An aspartate juts from a helix of our target, a gammaproteobacterial thioester dehydrase, placing a negative charge among valines and a leucine. Against this surface lie two helices of a 90-residue minibinder.

Here is the target: MNNSKEQRLPTITQVEQETDKLVLALTIDAELRCFKGHFDDAAIVPGVVQLDWAVTFAKTYLTMQGDVQDVGVLKFQNLLLPNTQVQLEIIKKSSAKFTFSYTAEDEKYSSARVELA

And here is the starting binder: DEKQLLRLVLILLRKALRGDKEERENIIKQLKEFFIEMAKASGGKGSNVGEFLDEFEEAIAKEVKDPEEREEIKAFVELLKKIVEKEEKQ

Here is the predicted structure of the unmutated complex.
């Protein structure tokens, strides 16, 4: 067909939300834009993209506002690969601060504390 | 979305330039991986990376007022461009 539409965000398969907590079940679709050009190569979700997704979801689901001002306690551990089922947990700490972590049962991928303003 | 990515890259770069050694090394690794993957995603031509870096340099000029910090950031951007160019030739 064509490539005029590119998928930027992972597929959300489940949403669990409380006042200050969001848990998303995500499928890391092989069709994601960040994987284009890797037909025969091993592909990964870059850490910067994982951070971008977390900020986007915090703004969308927890209605947090503002631009990113700071990122701290940043950890990158396991590589996030295509076709992975991953959980993204976002915890709102204040009107301007949240933490996030990407995990699966046995693996941790990335986590950080983010400040918006 | 491209604006958010630009801001995230700028924030991480400033932290790498001003952070401790361990944080700096971790952040620099993530920035290199991001730009290398971006170059691979563009099919080896690097046009998307070039456009991103041009916008990034413009953002630096507008948001970073300290001349010394601006020069440090520009030097790092030039290093990233060279790294991306090498990856495109491989």
């Amino acid at each position: 067909m064509n490539n005029s539409k590119e998928q930027r965000l992972p597929t959300i398969t489940q949403v669990e939300q409380e006042t200050d907590k969001l848990v998303l079940a995500l499928t890391i679709d092989a069709e994601l834009r960040c994987f284009k050009g890797h037909f025969d190569d091993a592909a990964i979700v870059p850490g910067v993209v994982q951070l971008d997704w977390a900020v986007t979801f915090a703004k969308t689901y927890l209605t947090m506002q503002g631009d990113v001002q700071d990122v701290g306690v940043l950890k990158f551990q396991n590589l996030l690969l295509p076709n992975t089922q991953v959980q993204l947990e976002i915890i709102k700490k204040s009107s301007a601060k949240f933490t996030f972590s990407y995990t699966a049962e046995d693996e941790k991928y990335s986590s950080a504390r983010v400040e918006l303003a | 979305d491209e604006k958010q990515l630009l801001r995230l890259v700028l924030i991480l770069l400033r932290k790498a330039l001003r952070g401790d050694k361990e944080e700096r090394e971790n952040i620099i690794k993530q920035l290199k991986e991001f730009f290398i993957e971006m170059a691979k995603a563009s099919g080896g031509k690097g046009s998307n990376v070039g456009e991103f870096l041009d916008e990034f340099e413009e953002a630096i000029a507008k948001e970073v007022k300290d001349p010394e910090e601006r020069e440090e950031i520009k030097a790092f951007v030039e290093l990233l461009k060279k790294i991306v160019e090498k990856e495109e030739k491989q």

That aspartate is the target's D52. The binder's first helix runs past it toward the strand from D67 to G72, while the second meets the loops around H38, P46 and F76. All structures and binding changes here are computed, with none measured. Every mutation is in the binder, and each variant is built on the best design so far, the incumbent.

We begin with L5->D + I11->L. L5 rests against the target's D52, and I11 lies along V68 through V71. Relative to the incumbent, the predicted interaction is far weaker. No reliable bound arrangement emerges. Putting one carboxylate beside another may be responsible, though the change at 11 could contribute.

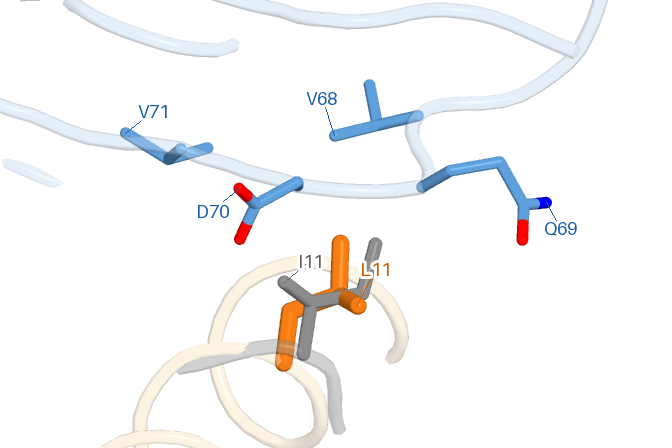
I11->L beside target V68 through V71, with the old side chain gray, the new one orange and target residues blue. In every panel, a dashed line is a polar contact in that particular model; the discussion ignores those that don't recur across predictions.

Next comes Q4->H + L8->Y. Q4 hydrogen-bonds to the target's D52, T56 and K59, and L8 nestles against L51, D52 and V68. For this variant, predicted binding strength shrinks sharply. The binder's placement becomes uncertain. Histidine may not reproduce glutamine's bonds, and tyrosine may be too bulky.

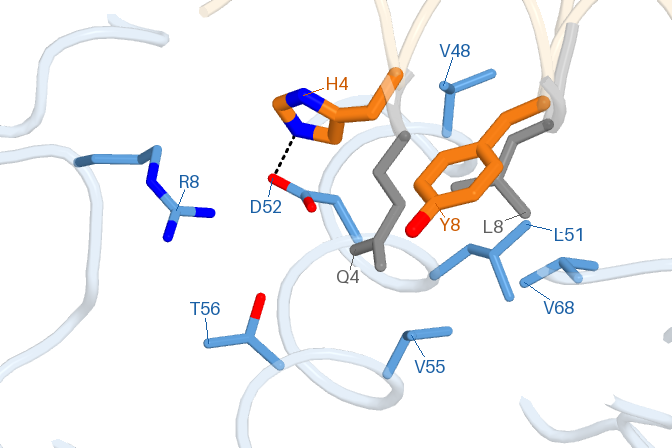
L8->Y + Q4->H near target L51, D52, T56 and V68.

With R7->F + L8->F, rings replace that same leucine and an arginine touching the target's D67. This variant is expected to bind far less tightly. Again there is no trustworthy complex, and the shared feature, a ring at 8, suggests crowding.

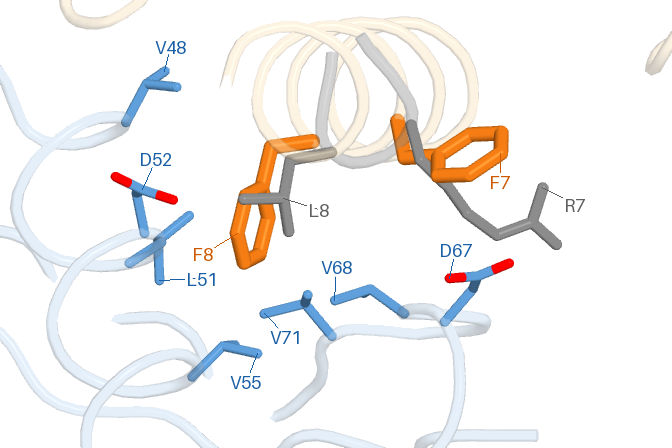
L8->F + R7->F near target L51, D52, D67 and V68.

Now take R7->L + N26->D + Q30->N. R7 touches the target's D67, N26 grazes L74 and F76, and Q30 leans on F76. The predicted interaction is neither stronger nor weaker, so the incumbent stays. L7 and N30 keep their partners, and the binder's K3 gains a salt bridge to D67, perhaps offsetting small losses elsewhere.

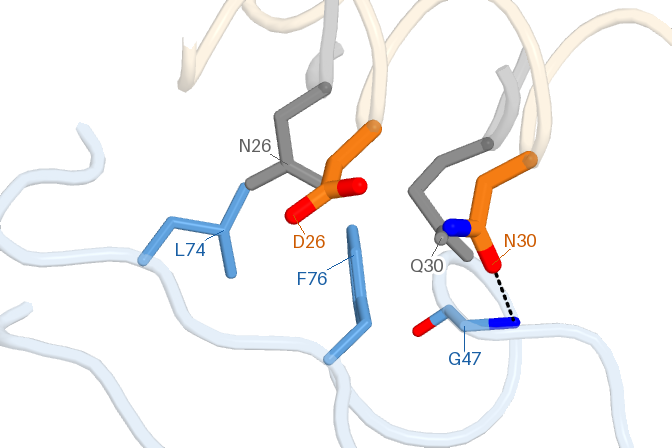
Q30->N + N26->D near target G47, L74 and F76.

In L5->K + V9->P, we change the leucine on the target's D52 and a valine that brushes V48. Modelled binding strength falls steeply. P9 meets V48, but K5 finds no lasting partner, and the binder's Q4 loses its bonds to D52. Proline may distort the first helix.

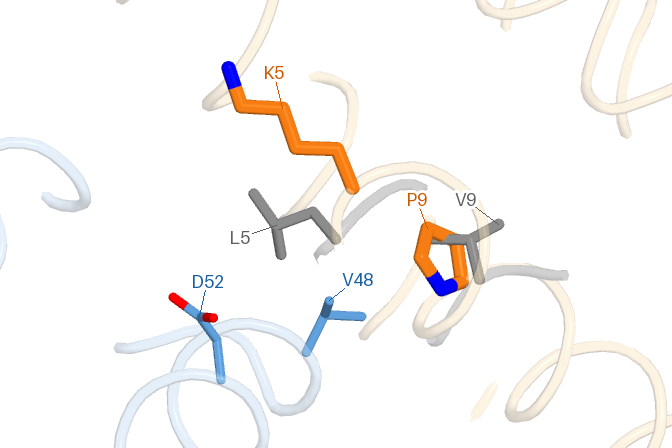
L5->K + V9->P near target V48 and D52.

Consider R7->Y + A41->D. R7 lies on the target's D67, and A41 skims K36, G37 and H38. This variant is predicted to bind less tightly. Y7 still touches D67, and D41 meets K36 without forming a salt bridge. These contacts leave the decline unexplained.

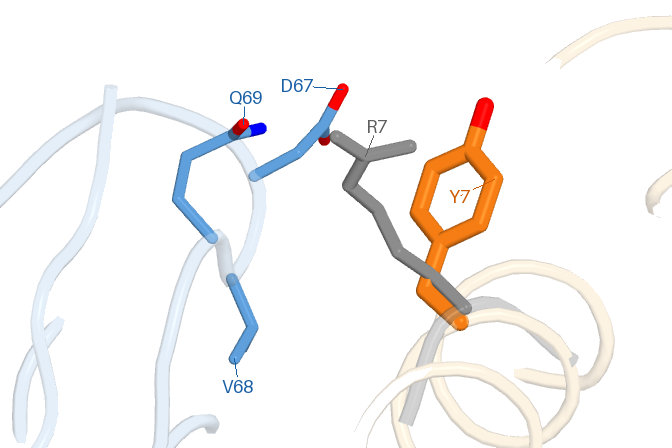
R7->Y near target D67, V68 and Q69.

L5->F + F34->L alters the leucine beside the target's D52 and the ring covering P46, V48 and V49. The computed interaction is about as strong as before, and the incumbent remains. F5 adds V48 while L34 gives up V49, so gain and loss may cancel.

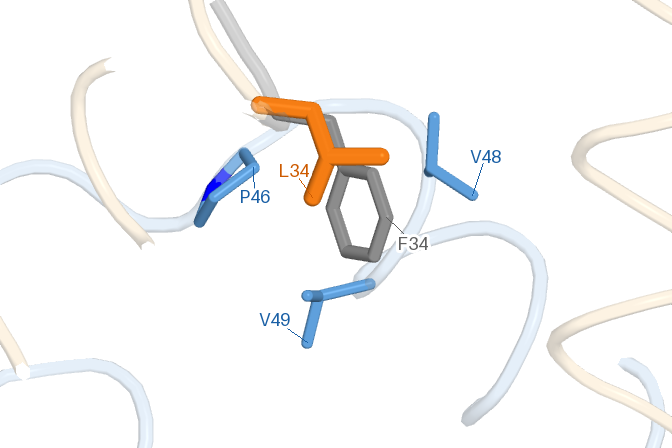
F34->L near target P46, V48 and V49.

We turn to I11->T + A41->Q. I11 lies along the target's V68 through V71, and A41 hardly reaches the K36 loop. Predicted binding strength grows, and this becomes the incumbent. T11 hydrogen-bonds to the backbone of V68, and Q41 to that of R33, although the binder's K15 loses its bond to V71. Exposed backbone probably welcomes neutral polar partners, but we cannot divide the credit.

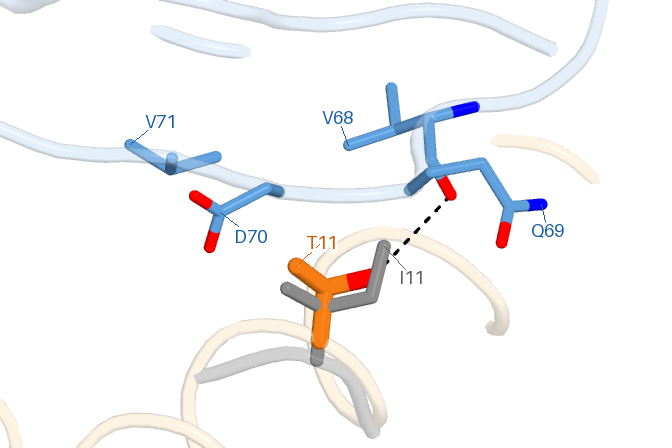
I11->T along target V68, Q69, D70 and V71.

Then comes N26->E + E37->M. In the incumbent, N26 hydrogen-bonds to the backbone of the target's L74, while E37 bonds to H38 and touches P46. This variant is expected to bind more tightly, so both mutations carry forward. E26 rests on F76, and M37 settles among C34, P46 and V49. That nonpolar patch plausibly suits a flexible, greasy chain better than a carboxylate, though E26 may also help.

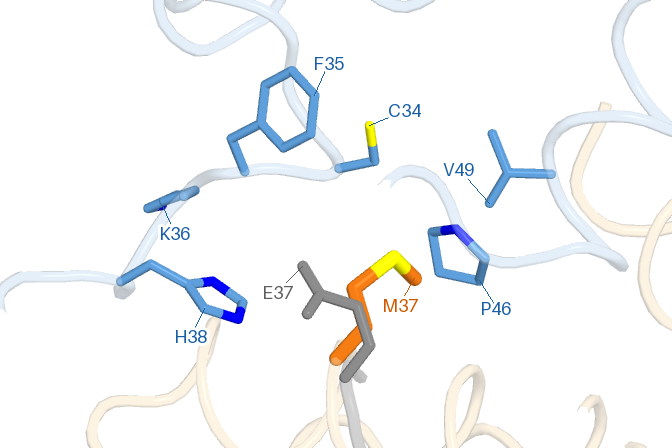
E37->M near target C34, H38, P46 and V49.

T11->M + Q41->K revisits the threonine on the target's V68, D70 and V71, and the glutamine bonded to R33's backbone. Relative to the incumbent, the predicted interaction is weaker. M11 loses V68, and K41 trades the hydrogen bond for a positive charge near R33. Either could be costly.

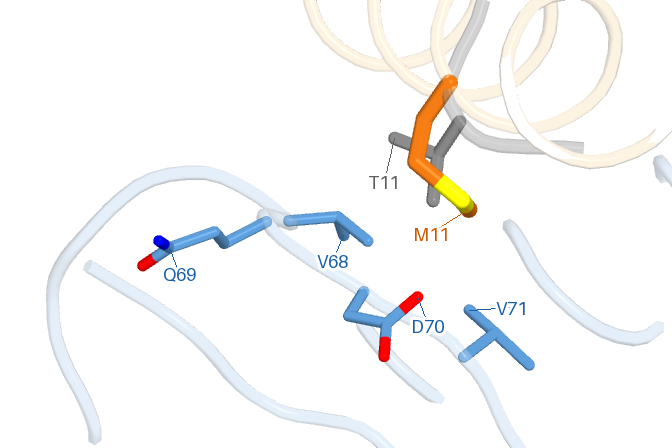
T11->M along target V68 through V71.

In K3->R + K40->R, the first lysine has no regular partner and the second touches the target's H38. Modelled binding strength holds about level, leaving the incumbent in place. R3 stays free and R40 only skims the loop, suggesting that these peripheral swaps matter little.

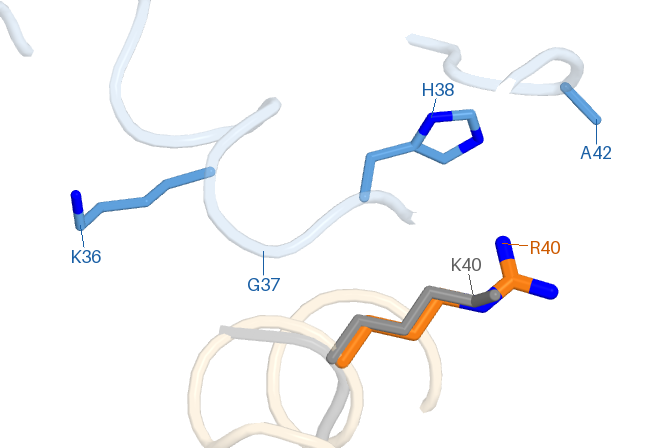
K40->R near target K36, G37 and H38.

Now V9->F + M37->W. V9 brushes the target's V48, and M37 sits among C34, P46 and V49. This variant is predicted to bind far less tightly. F9 makes no lasting contact. W37 bonds to C34's backbone, but both it and the binder's F34 lose V49. Tryptophan may be too large to seat here, or F9 may disturb the binder itself.

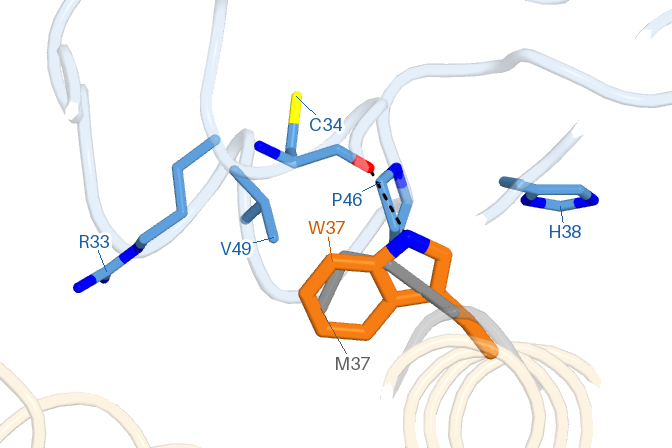
M37->W near target C34, P46 and V49.

V9->A + E26->D + E33->D shortens side chains that brush the target's V48, rest on F76 and touch I44, respectively. The computed interaction is weaker. A9 loses touch, D26 scarcely reaches F76, and D33 keeps I44. Lost reach may matter, as may aspartate's poor fit in helices.

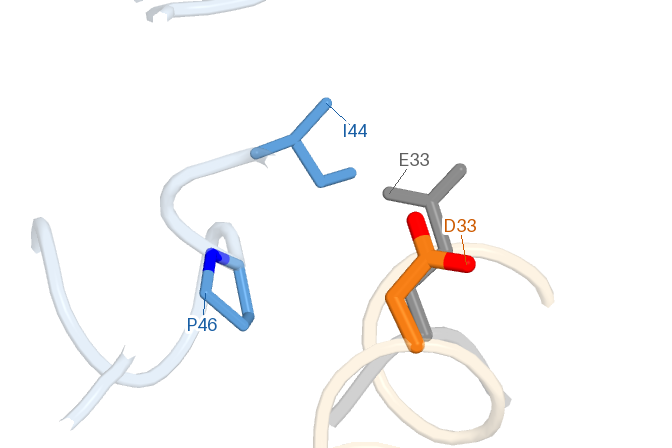
E33->D near target I44 and P46.

Next is V9->L + T11->K + Q30->M. V9 grazes the target's V48, T11 sits on the V68 strand, and Q30 touches F76 and bonds to G47's backbone. Predicted binding strength drops sharply. Yet L9 meets V48, K11 bonds to Q69, and M30 spreads over G47, V48, L74 and F76. Losing Q30's hydrogen bond, and M37's contact with V49, may outweigh those additions.

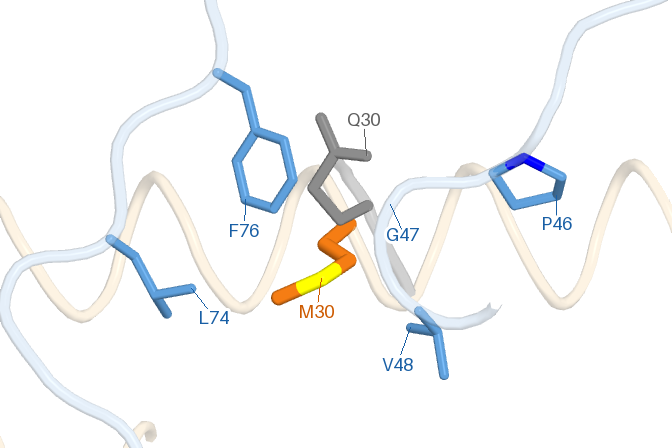
Q30->M near target G47, V48, L74 and F76.

With L31->R + E33->A + K40->R, we change residues that skim the target's V48, touch I44 and touch H38. This variant is expected to bind far less tightly. No dependable complex appears. Since R40 was tolerated earlier, suspicion falls on the others, especially a charge at 31 that might disrupt the binder's core.

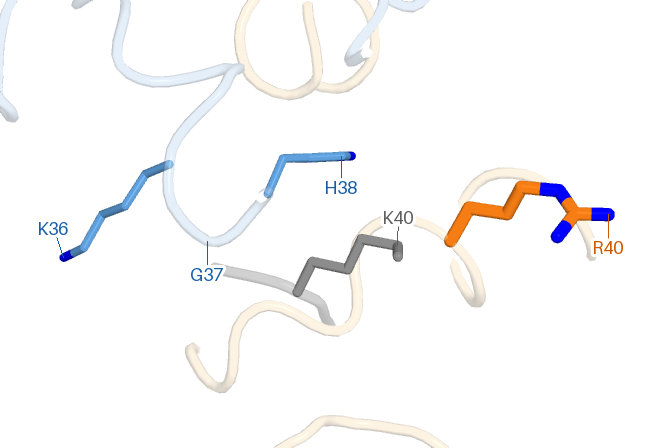
K40->R near target K36, G37 and H38, with the variant overlaid on the earlier design's pose.

Take L8->I + L31->I + K89->A. L8 contacts the target's L51, D52 and V68, L31 grazes V48, and K89 has no regular partner. The predicted interaction is stronger, giving a new incumbent. I8 and I31 keep the same neighbors and A89 stays free, while the binder's L12 gains V71 and R7 regains D67. Subtly improved seating is plausible, but no single mutation can claim it.

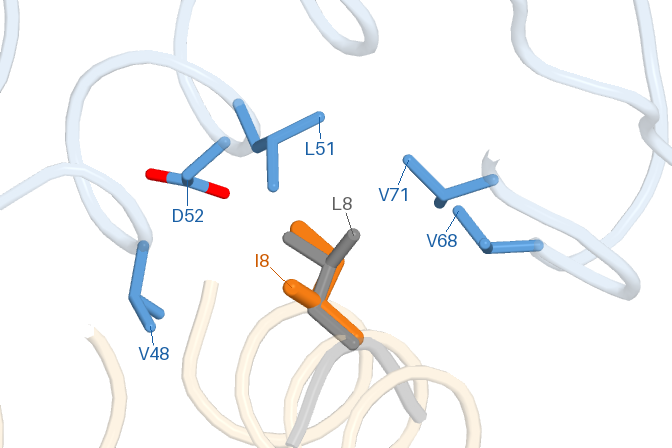
L8->I near target L51, D52, V68 and V71.

R7->Y + E26->K + Q41->A changes the residues on the target's D67, F76 and R33 backbone, respectively. Modelled binding strength stays about the same, and we keep the incumbent. Y7 holds D67, K26 lets go of F76, and A41 touches K36 without the bond to R33. A salt bridge from the binder's K3 to D67 may compensate, or the lost contacts may be dispensable.

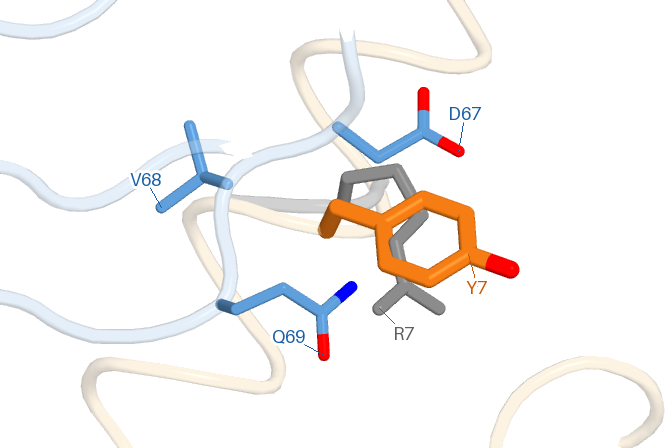
R7->Y beside target D67, V68 and Q69.

In I8->F + E23->D, the isoleucine sits against the target's L51, D52 and V68, and the glutamate barely reaches V71. This variant is predicted to bind far less tightly. Its position on the target is unresolved, as with every ring tried at 8, which again suggests limited room.

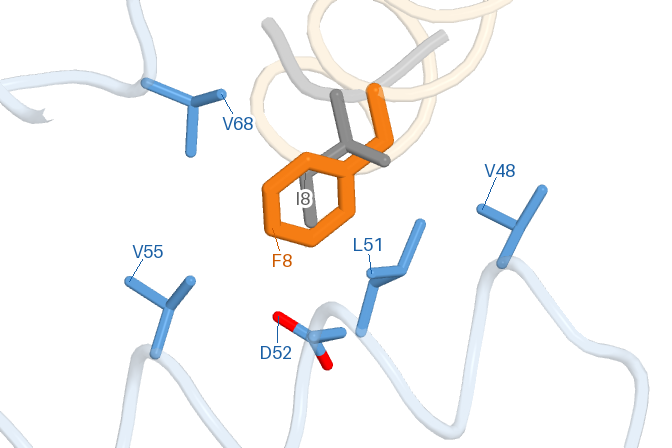
I8->F near target L51, D52, V55 and V68.

Now Q4->V + F34->M. Q4 bonds to the target's D52, T56 and K59, and F34 covers V48 and V49. Relative to the incumbent, the computed interaction is weaker. V4 touches D52 and V55 but cannot make glutamine's hydrogen bonds, a likely cost, and M34 keeps only V48.

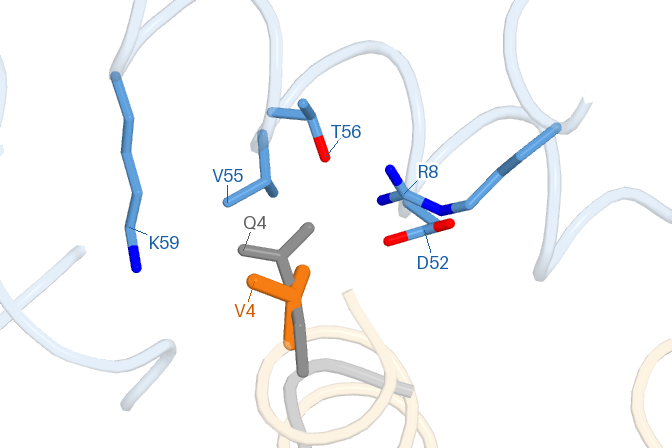
Q4->V near target D52, V55, T56 and K59.

The best design therefore carries L8->I + I11->T + N26->E + L31->I + E37->M + A41->Q + K89->A. Its modelled interface is confident, and it is predicted to bind far more tightly than the start.

Its sequence is: DEKQLLRIVLTLLRKALRGDKEEREEIIKQIKEFFIMMAKQSGGKGSNVGEFLDEFEEAIAKEVKDPEEREEIKAFVELLKKIVEKEEAQ

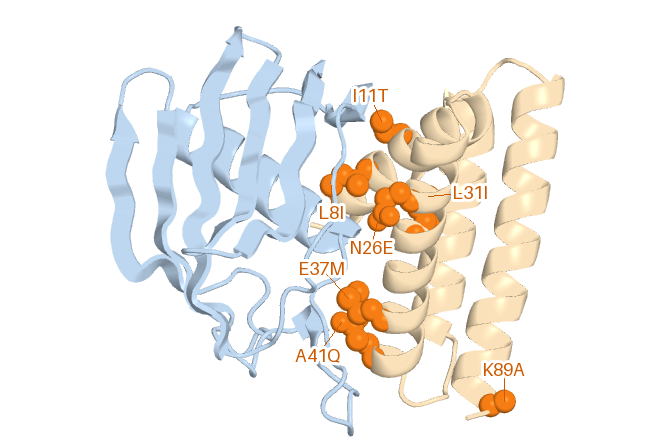
The final complex, with the target pale blue, the binder pale orange and side chains that differ from the start as orange spheres.

So what does this target want? Mutations always came in groups, so each preference is an inference. On the binder's first helix, the predictions favor glutamine at 4 to bond with the target's D52, T56 and K59, and a branched aliphatic residue at 8 against L51 and V68. They favor threonine at 11 for the strand's backbone, with L12 on L51 and V71, and K15 paired with D70.

On the second helix, they favor a hydrophobic residue at 34 over the target's V48 and V49, and methionine at 37 among C34, P46 and V49. Glutamine at 30 reaches G47's backbone and F76. Binder positions 7, 26 and 41 appear more forgiving.

The predictions argue against rings at 8, tryptophan at 37, long side chains at 11, replacing the valine at 9, and charges at 5, 31 or 41. Above all, they favor side chains that fit the available space, since added contacts alone do not ensure tighter predicted binding.